Client: My target is a bacterial cobalamin adenosyltransferase, or possibly one domain of it.

Target sequence: MTKTVQQTTLHWEAALTVARGALLKGQELGIRVAVAVMDRGGNLLAFARDPGAPFHSAKIAEDKATTSAGFGLPTKQWWPVLEGMNSPGLLAGIAAVPRMVVFGGGVPVYVGQDCIAGVGVSGGSEEEDEICARAGLAAAGLTADPG

Starting antibody Fv: VH: EVQLQESGPSLVKPSQTLSLTCSVTGDSKSSPHRSWIRKFPGNKLEYMGYITSLGFIFYHPSLKSRISITRDTSKNQHYLQLSSVTTEDTATYYCANYSINYWGEGTLVTVSA VL: DIVLTQSPATLSVTPGDSVSLSCRASQSIHEYLHWYQQKSHESPRLLIKYAKTLHSGIPSRFSGSGSGTDFTLSINSVETEDFGMYFCQQDNNTHQTFGGGTKLEIK

The two are predicted to dock like this:
């Protein structure tokens, strides 16, 4: 009986590169953001914040990263999924789930078909936050798309 | 190298259910996200919906009452069903990965009496 | 839904010409615009992601520009294998949509 598995996770140097790249994209867009990179277990790998970012953006960025890492999906895709499920219990409860974000700004990190991490950005619009997250991945040679 | 292949009946009668299978060759053990897109005569493309590797589903609102996207992870297959078809559902149907950066070969389904 | 309007509907050129294809969005989609090519009897293939990023394996004669509502796909010195249909697609929100396409054909 197999009792253990090997799992790939994101190296901390790559996580820092992602966070820096996302901040730089935020500067280019004229927004001030917080950026979090999380592994699949919800452990923080890297965090970077423009001092001008709103106070609450730090926690939101972490929650976007955790949500996208956990489900392997950009956080913007959650709301339409929830609308389609027709589950009153889920709809009533999802907003109360800690660390769950159902609006844009978080993306997963893929190597091949495996989601290994998540990146969350908060401080601009949902669309701008996701752009920053994807730019951070590009700076590290990573992708949010399954291979 | 992963390749996608659509299969199913090429002719369906009005009011029946269109059923297609997306199969993967060169498979890894991963359960990828999967999208369905169709191309109408006249080169119009319509995004139909997707299913995630965890089984979460999105349907385009215009199709929501008629569409079902499912999967069998043991076979690494994904399925599209579209009920109550009309001749306006005649199209080439494609499966693709979620981000639609690579597509299957496509299969023409004609809805005709 | 966000409407993508592609123009021209058909573009007739001689190999070696340089061309530009337009895609206009009904509202801002920031950089969430992607370009696809579909040749006769083939599946669509991705050319450009996020307005400007050339997809792996795509020749450098293809390039993309624009942001917000106005986007352009440029082909520098069209080759014979470039003839076919070109589609833009947006995923700014969860309701992904495609443009109506531009047919690039030999003059």

Where does the antibody sit?

Consultant: Across helices and loops, on target residues from Phe71 to Met85, from Glu127 to Arg134, and around Asp145. The effects I describe are computed from the interfaces of predicted structures, not measured. H: and L: mark the antibody's heavy and light chains, each numbered sequentially; unprefixed residues belong to the target.

Client: What about H:Tyr50 to Lys with H:Asn101 to Trp?

Consultant: H:Tyr50, in CDR-H2, hydrogen-bonds to Gln77 and lies against Val81; H:Asn101 grazes Pro146. Predicted binding is weaker. No reliable pose emerges, so neither substitution can be singled out.

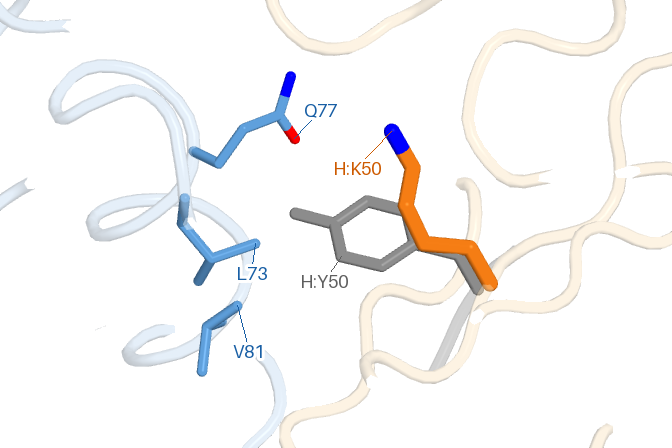
H:Tyr50 to Lys near Leu73, Gln77 and Val81, with the old side chain gray, the new one orange and target residues blue. Only one of the repeated predictions is pictured each time, with dashes for its possible hydrogen bonds; the text goes by what most predictions agree on, which may be fewer bonds.

Client: And H:Tyr98 to His?

Consultant: This CDR-H3 tyrosine rests on Pro74 and Gln77, hydrogen-bonding to the latter. Histidine underperforms in silico. Its placement is uncertain, but the smaller, more polar ring may cover this surface poorly.

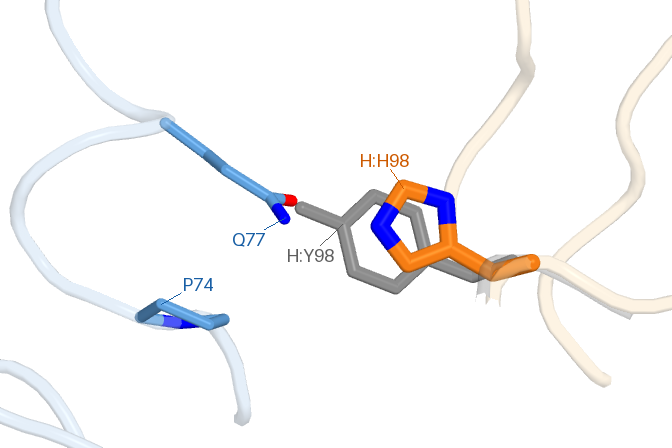
H:Tyr98 to His beside Pro74 and Gln77.

Client: Suppose we combine L:Asn92 to Asp and L:Thr94 to Met?

Consultant: In CDR-L3, L:Asn92 skims Lys76 and Glu127, while L:Thr94 meets Gln77 and Pro80. The pair gives weaker predicted binding, without a dependable pose. Repulsion from Glu127 or crowding by methionine could be responsible.

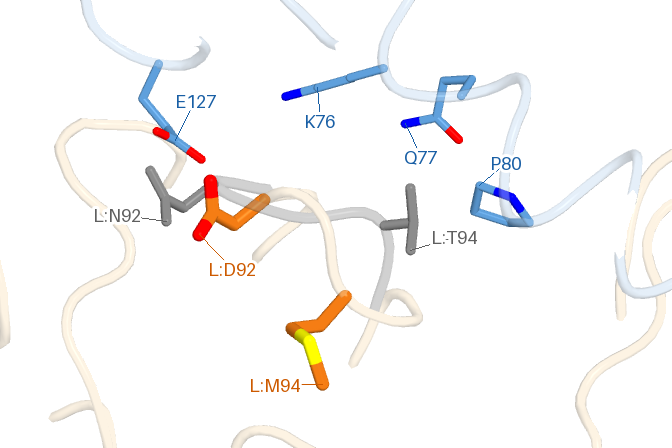
L:Asn92 to Asp and L:Thr94 to Met among Lys76, Gln77, Pro80 and Glu127.

Client: How about L:Thr94 to Ala?

Consultant: Again the threonine starts against Gln77 and Pro80. Predicted binding is stronger, making this the current lead. Alanine keeps only Pro80, L:Asn92 gains a backbone hydrogen bond to Lys76, and H:Tyr98 trades Gln77 for Pro146. A smaller side chain may let the loop settle closer.

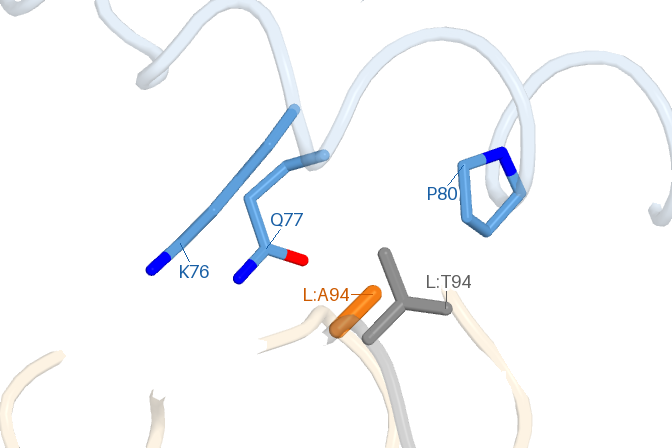
L:Thr94 to Ala near Lys76, Gln77 and Pro80.

Client: What does L:Tyr32 to Phe do?

Consultant: This CDR-L1 tyrosine lies on Glu130 and Ile131 and hydrogen-bonds to the target backbone around Glu127. Phenylalanine outperforms it in silico and is carried forward. The ring covers Glu127, Glu130 and Ile131, suggesting that packing matters more here than the hydroxyl.

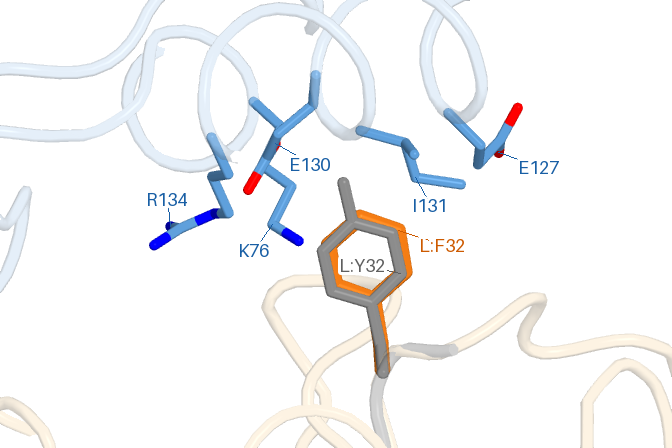
L:Tyr32 to Phe by Glu127, Glu130 and Ile131.

Client: Take H:Ser30 to Asn with L:His30 to Thr.

Consultant: In the current lead, H:Ser30 brushes Gln113, and L:His30 contacts Glu127 and Ile131. Predicted binding is essentially unchanged, so the lead stays. Asparagine makes a backbone hydrogen bond to Gln113 while threonine loses Ile131, perhaps cancelling out.

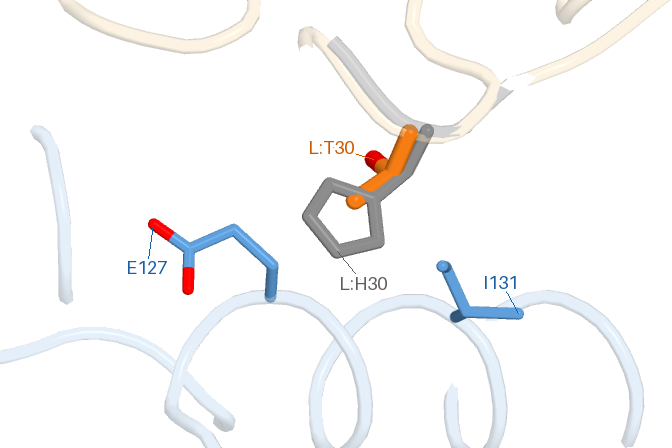
L:His30 to Thr beside Glu127 and Ile131.

Client: And L:His30 to Gln with L:Asn93 to Asp?

Consultant: The histidine sits on Glu127 and Ile131; L:Asn93 is just within reach of Lys76 and Gln77. This step underperforms in silico. Glutamine keeps the histidine's partners and aspartate grazes only Gln77, so the contacts offer little explanation.

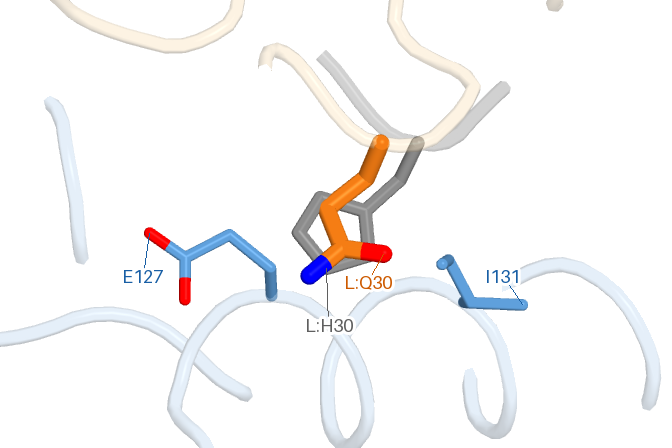
L:His30 to Gln beside Glu127 and Ile131.

Client: What happens with H:Tyr98 to Met?

Consultant: In the current lead, the tyrosine covers Leu73 and Pro74 and again contacts and hydrogen-bonds to Gln77. Methionine makes predicted binding weaker. It finds no lasting contact, although CDR-H1 gains some with Gln113 and Pro146. Together with histidine, this suggests a preference for a large aromatic ring.

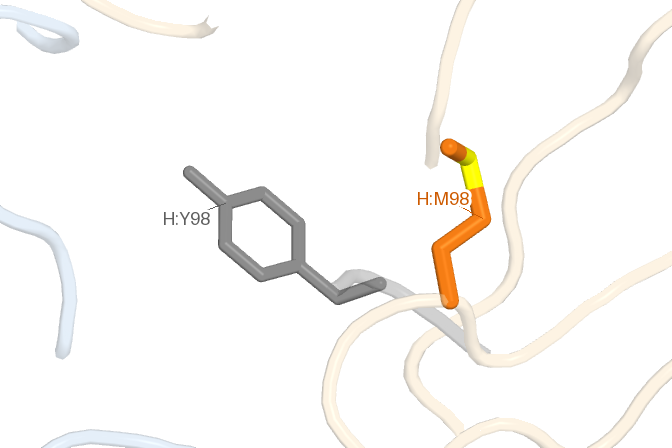
H:Tyr98 to Met, with the old binder overlaid on the new pose and no target residue near enough to draw.

Client: Consider H:Asn97 to His with L:Phe32 to Gly.

Consultant: H:Asn97 lightly touches Pro146 and Gly147; L:Phe32 spans Glu127, Glu130 and Ile131. Predicted binding is much weaker, and the pose is unresolved. Removing the ring is a plausible cause, though histidine may contribute.

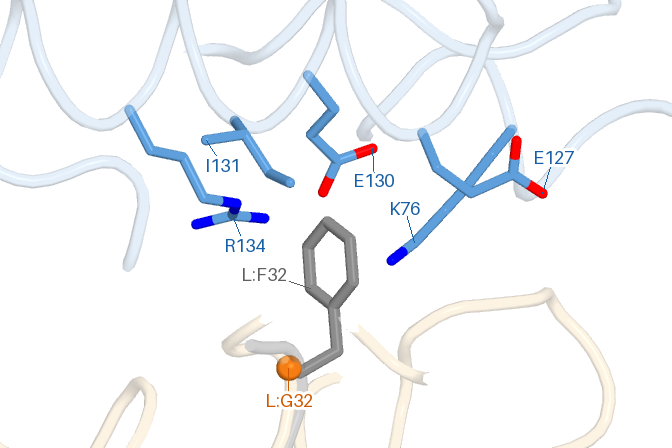
L:Phe32 to Gly near Glu127, Glu130 and Ile131.

Client: How does H:Tyr50 to His with L:Asn93 to Glu fare?

Consultant: The tyrosine lies against Leu73, Gln77 and Val81, hydrogen-bonding to Gln77; L:Asn93 skims Lys76 and Gln77. The combination underperforms badly in silico. Histidine keeps the hydrogen bond but loses the packing, and glutamate has no stable partner. Lost hydrophobic contact may matter, but both steps that put an acid at L:93 do poorly.

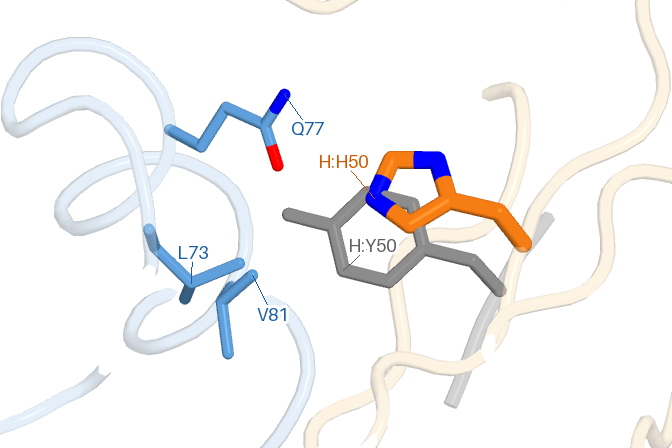
H:Tyr50 to His near Leu73, Gln77 and Val81.

Client: What about H:Ser99 to Arg?

Consultant: This CDR-H3 serine rests against Asp145. With arginine, predicted binding is weaker. It forms a salt bridge with Asp145 but also approaches Arg134, whose like charge probably offsets the benefit.

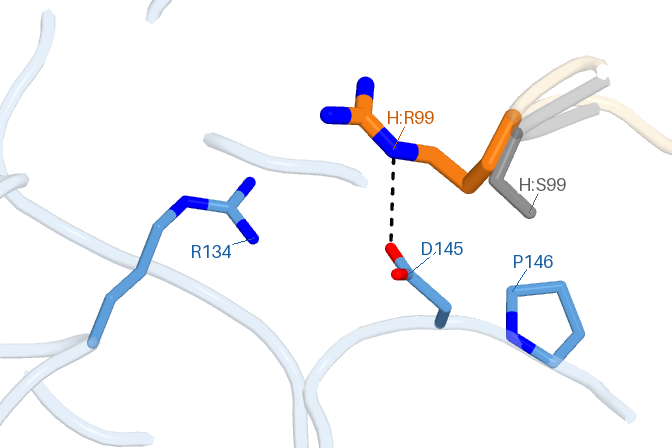
H:Ser99 to Arg near Arg134, Asp145 and Pro146.

Client: And H:Ser99 to Asn?

Consultant: Starting from the same Asp145 contact, asparagine performs about equally in silico, and serine stays. The amide keeps that contact and adds a hydrogen bond, so a modest, neutral side chain seems tolerated.

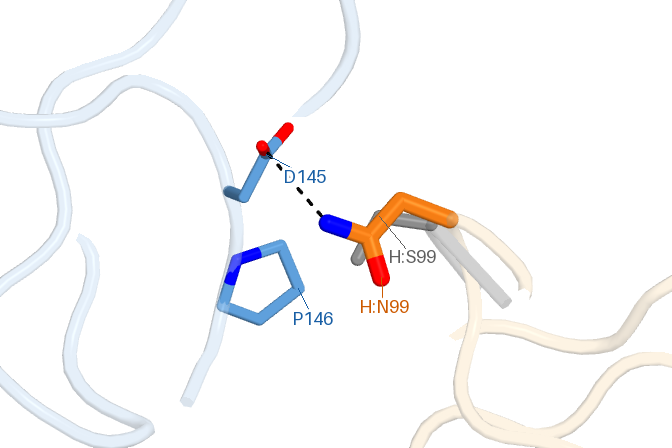
H:Ser99 to Asn by Asp145 and Pro146.

Client: Suppose we pair H:Ser30 to Asp with H:Leu54 to Phe?

Consultant: The serine brushes Gln113, and the CDR-H2 leucine meets Phe71. Predicted binding comes out weaker. Phenylalanine reaches Gly70 as well as Phe71, and H:Asn101 hydrogen-bonds to the Pro146 backbone. However, the aspartate sits near Asp114, and repulsion may outweigh those gains.

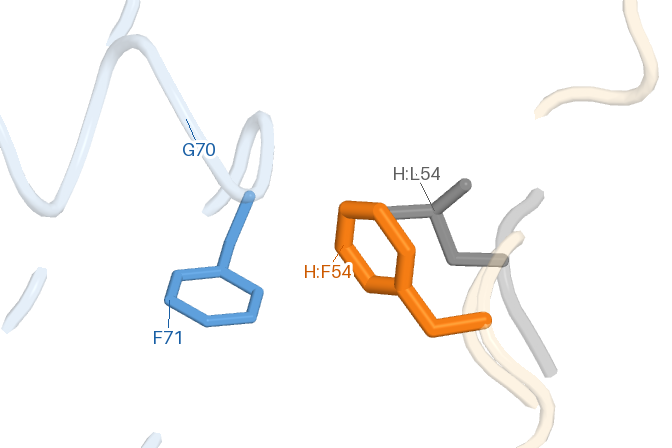
H:Leu54 to Phe beside Gly70 and Phe71.

Client: What of H:Ser28 to Ala with H:Tyr102 to Gln?

Consultant: The originals only graze Gln113 and Gly147, respectively. Predicted binding holds level, and neither substitution is kept. Neither new residue makes a persistent contact, suggesting both positions are peripheral.

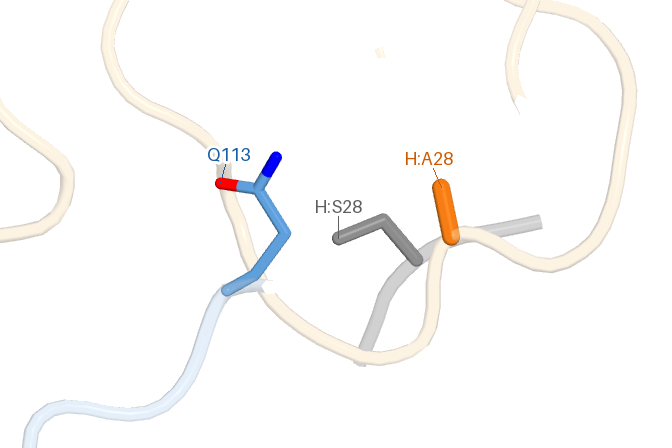
H:Ser28 to Ala near Gln113.

Client: Take H:Phe56 to Leu with L:His30 to Tyr.

Consultant: H:Phe56, in CDR-H2, contacts Phe71, Trp78, Val81 and Met85; L:His30 lies on Glu127 and Ile131. The pair outperforms the current lead in silico and replaces it. Leucine exchanges Met85 for Leu73, while tyrosine keeps the histidine's partners. Either a better fit in the hydrophobic patch or a broader ring over Ile131 could explain it.

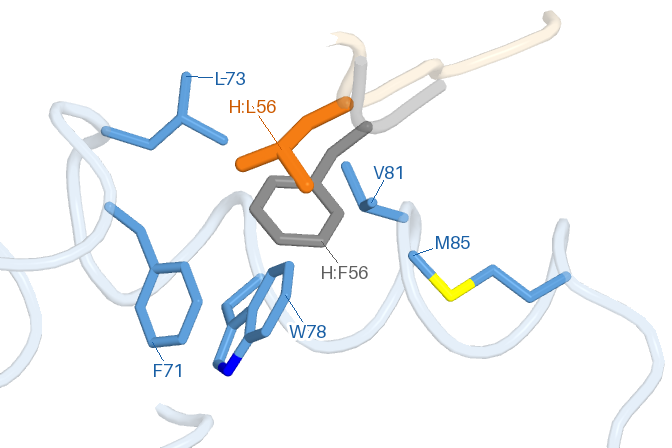
H:Phe56 to Leu among Phe71, Leu73, Trp78, Val81 and Met85.

Client: And H:Ser30 to Thr with L:Asn92 to Lys?

Consultant: The serine skims Gln113, and the asparagine has its backbone hydrogen bond to Lys76. Predicted binding is stronger, and both substitutions join the current lead. Lysine retains that bond and leans on Glu127, forming a salt bridge; threonine merely brushes Gln113 and Gly147. The charge pair is the likelier cause, though it is not isolated.

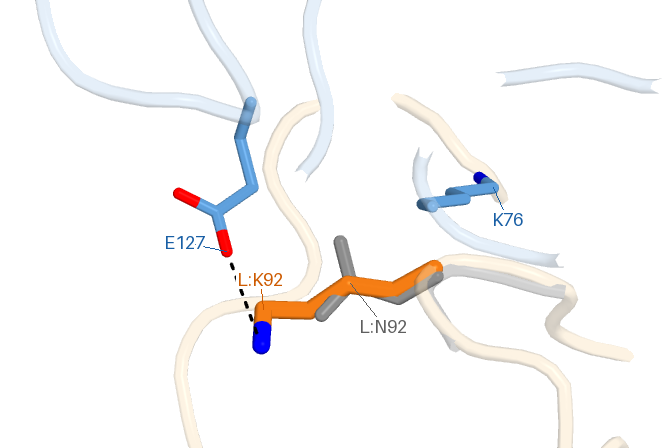
L:Asn92 to Lys by Lys76 and Glu127.

Client: How about L:Lys49 to Asn with L:Ala94 to Leu?

Consultant: The framework lysine grazes Asp145, and the alanine sits on Pro80. This step leaves predicted binding far weaker. Asparagine still grazes Asp145, and leucine adds Gln77. Despite some gains elsewhere, H:His33 loses Pro146, H:Tyr50 loses Leu73 and H:Leu56 loses Phe71. Leucine's bulk may displace the heavy chain, although losing the positive charge near Asp145 could also count.

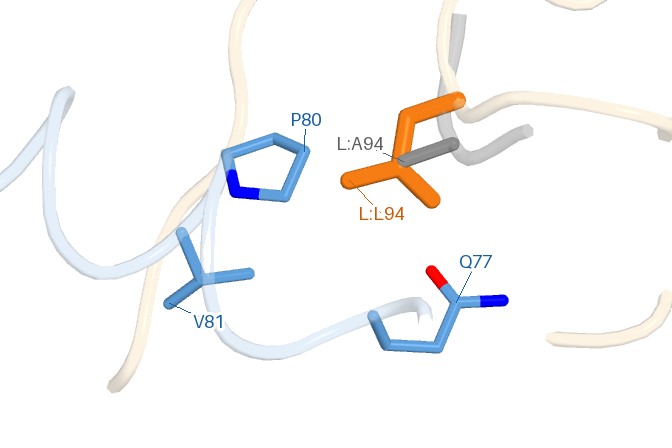
L:Ala94 to Leu near Gln77, Pro80 and Val81.

Client: Which design is best overall?

Consultant: The current lead, which far outperforms the start in silico and has a confidently predicted interface. It carries H:Ser30 to Thr, H:Phe56 to Leu, L:His30 to Tyr, L:Tyr32 to Phe, L:Asn92 to Lys and L:Thr94 to Ala.

Final sequence: VH: EVQLQESGPSLVKPSQTLSLTCSVTGDSKTSPHRSWIRKFPGNKLEYMGYITSLGLIFYHPSLKSRISITRDTSKNQHYLQLSSVTTEDTATYYCANYSINYWGEGTLVTVSA VL: DIVLTQSPATLSVTPGDSVSLSCRASQSIYEFLHWYQQKSHESPRLLIKYAKTLHSGIPSRFSGSGSGTDFTLSINSVETEDFGMYFCQQDKNAHQTFGGGTKLEIK

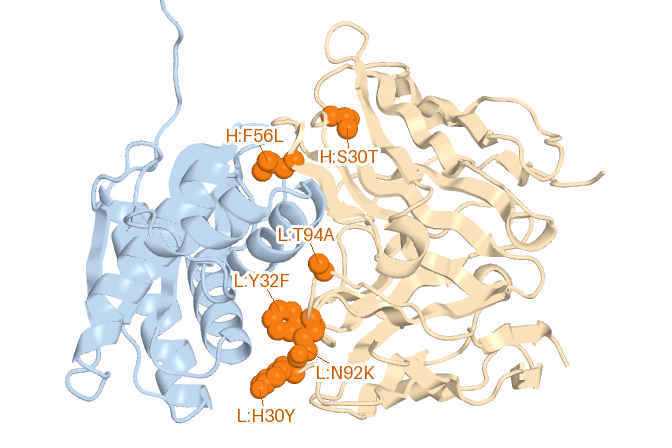
The whole final complex, with the target pale blue, the binder pale orange and side chains that differ from the start as orange spheres.

Client: So what does this target want from a binder?

Consultant: The predictions favor hydrophobic coverage of Phe71, Leu73, Trp78 and Val81, supplied by H:Leu54, H:Leu56 and H:Tyr50, which also hydrogen-bonds to Gln77. They favor tyrosine at H:98, against Leu73 and Pro146, and a small side chain at L:94, sharing Pro80 with H:Phe58.

Across the site, the preferred design lays the rings of L:Tyr30 and L:Phe32 over Glu127 and Ile131, pairs L:Lys92 with Glu127, and hydrogen-bonds L:Tyr50 to Arg134. A modest, neutral polar residue suits H:99, beside Asp145.

The predictions argue against replacing H:Tyr50 or H:Tyr98, stripping the ring from L:32, adding bulk at L:94, and putting arginine at H:99 or acids at H:30, L:92 or L:93. Many of these warnings come from paired substitutions and remain tentative.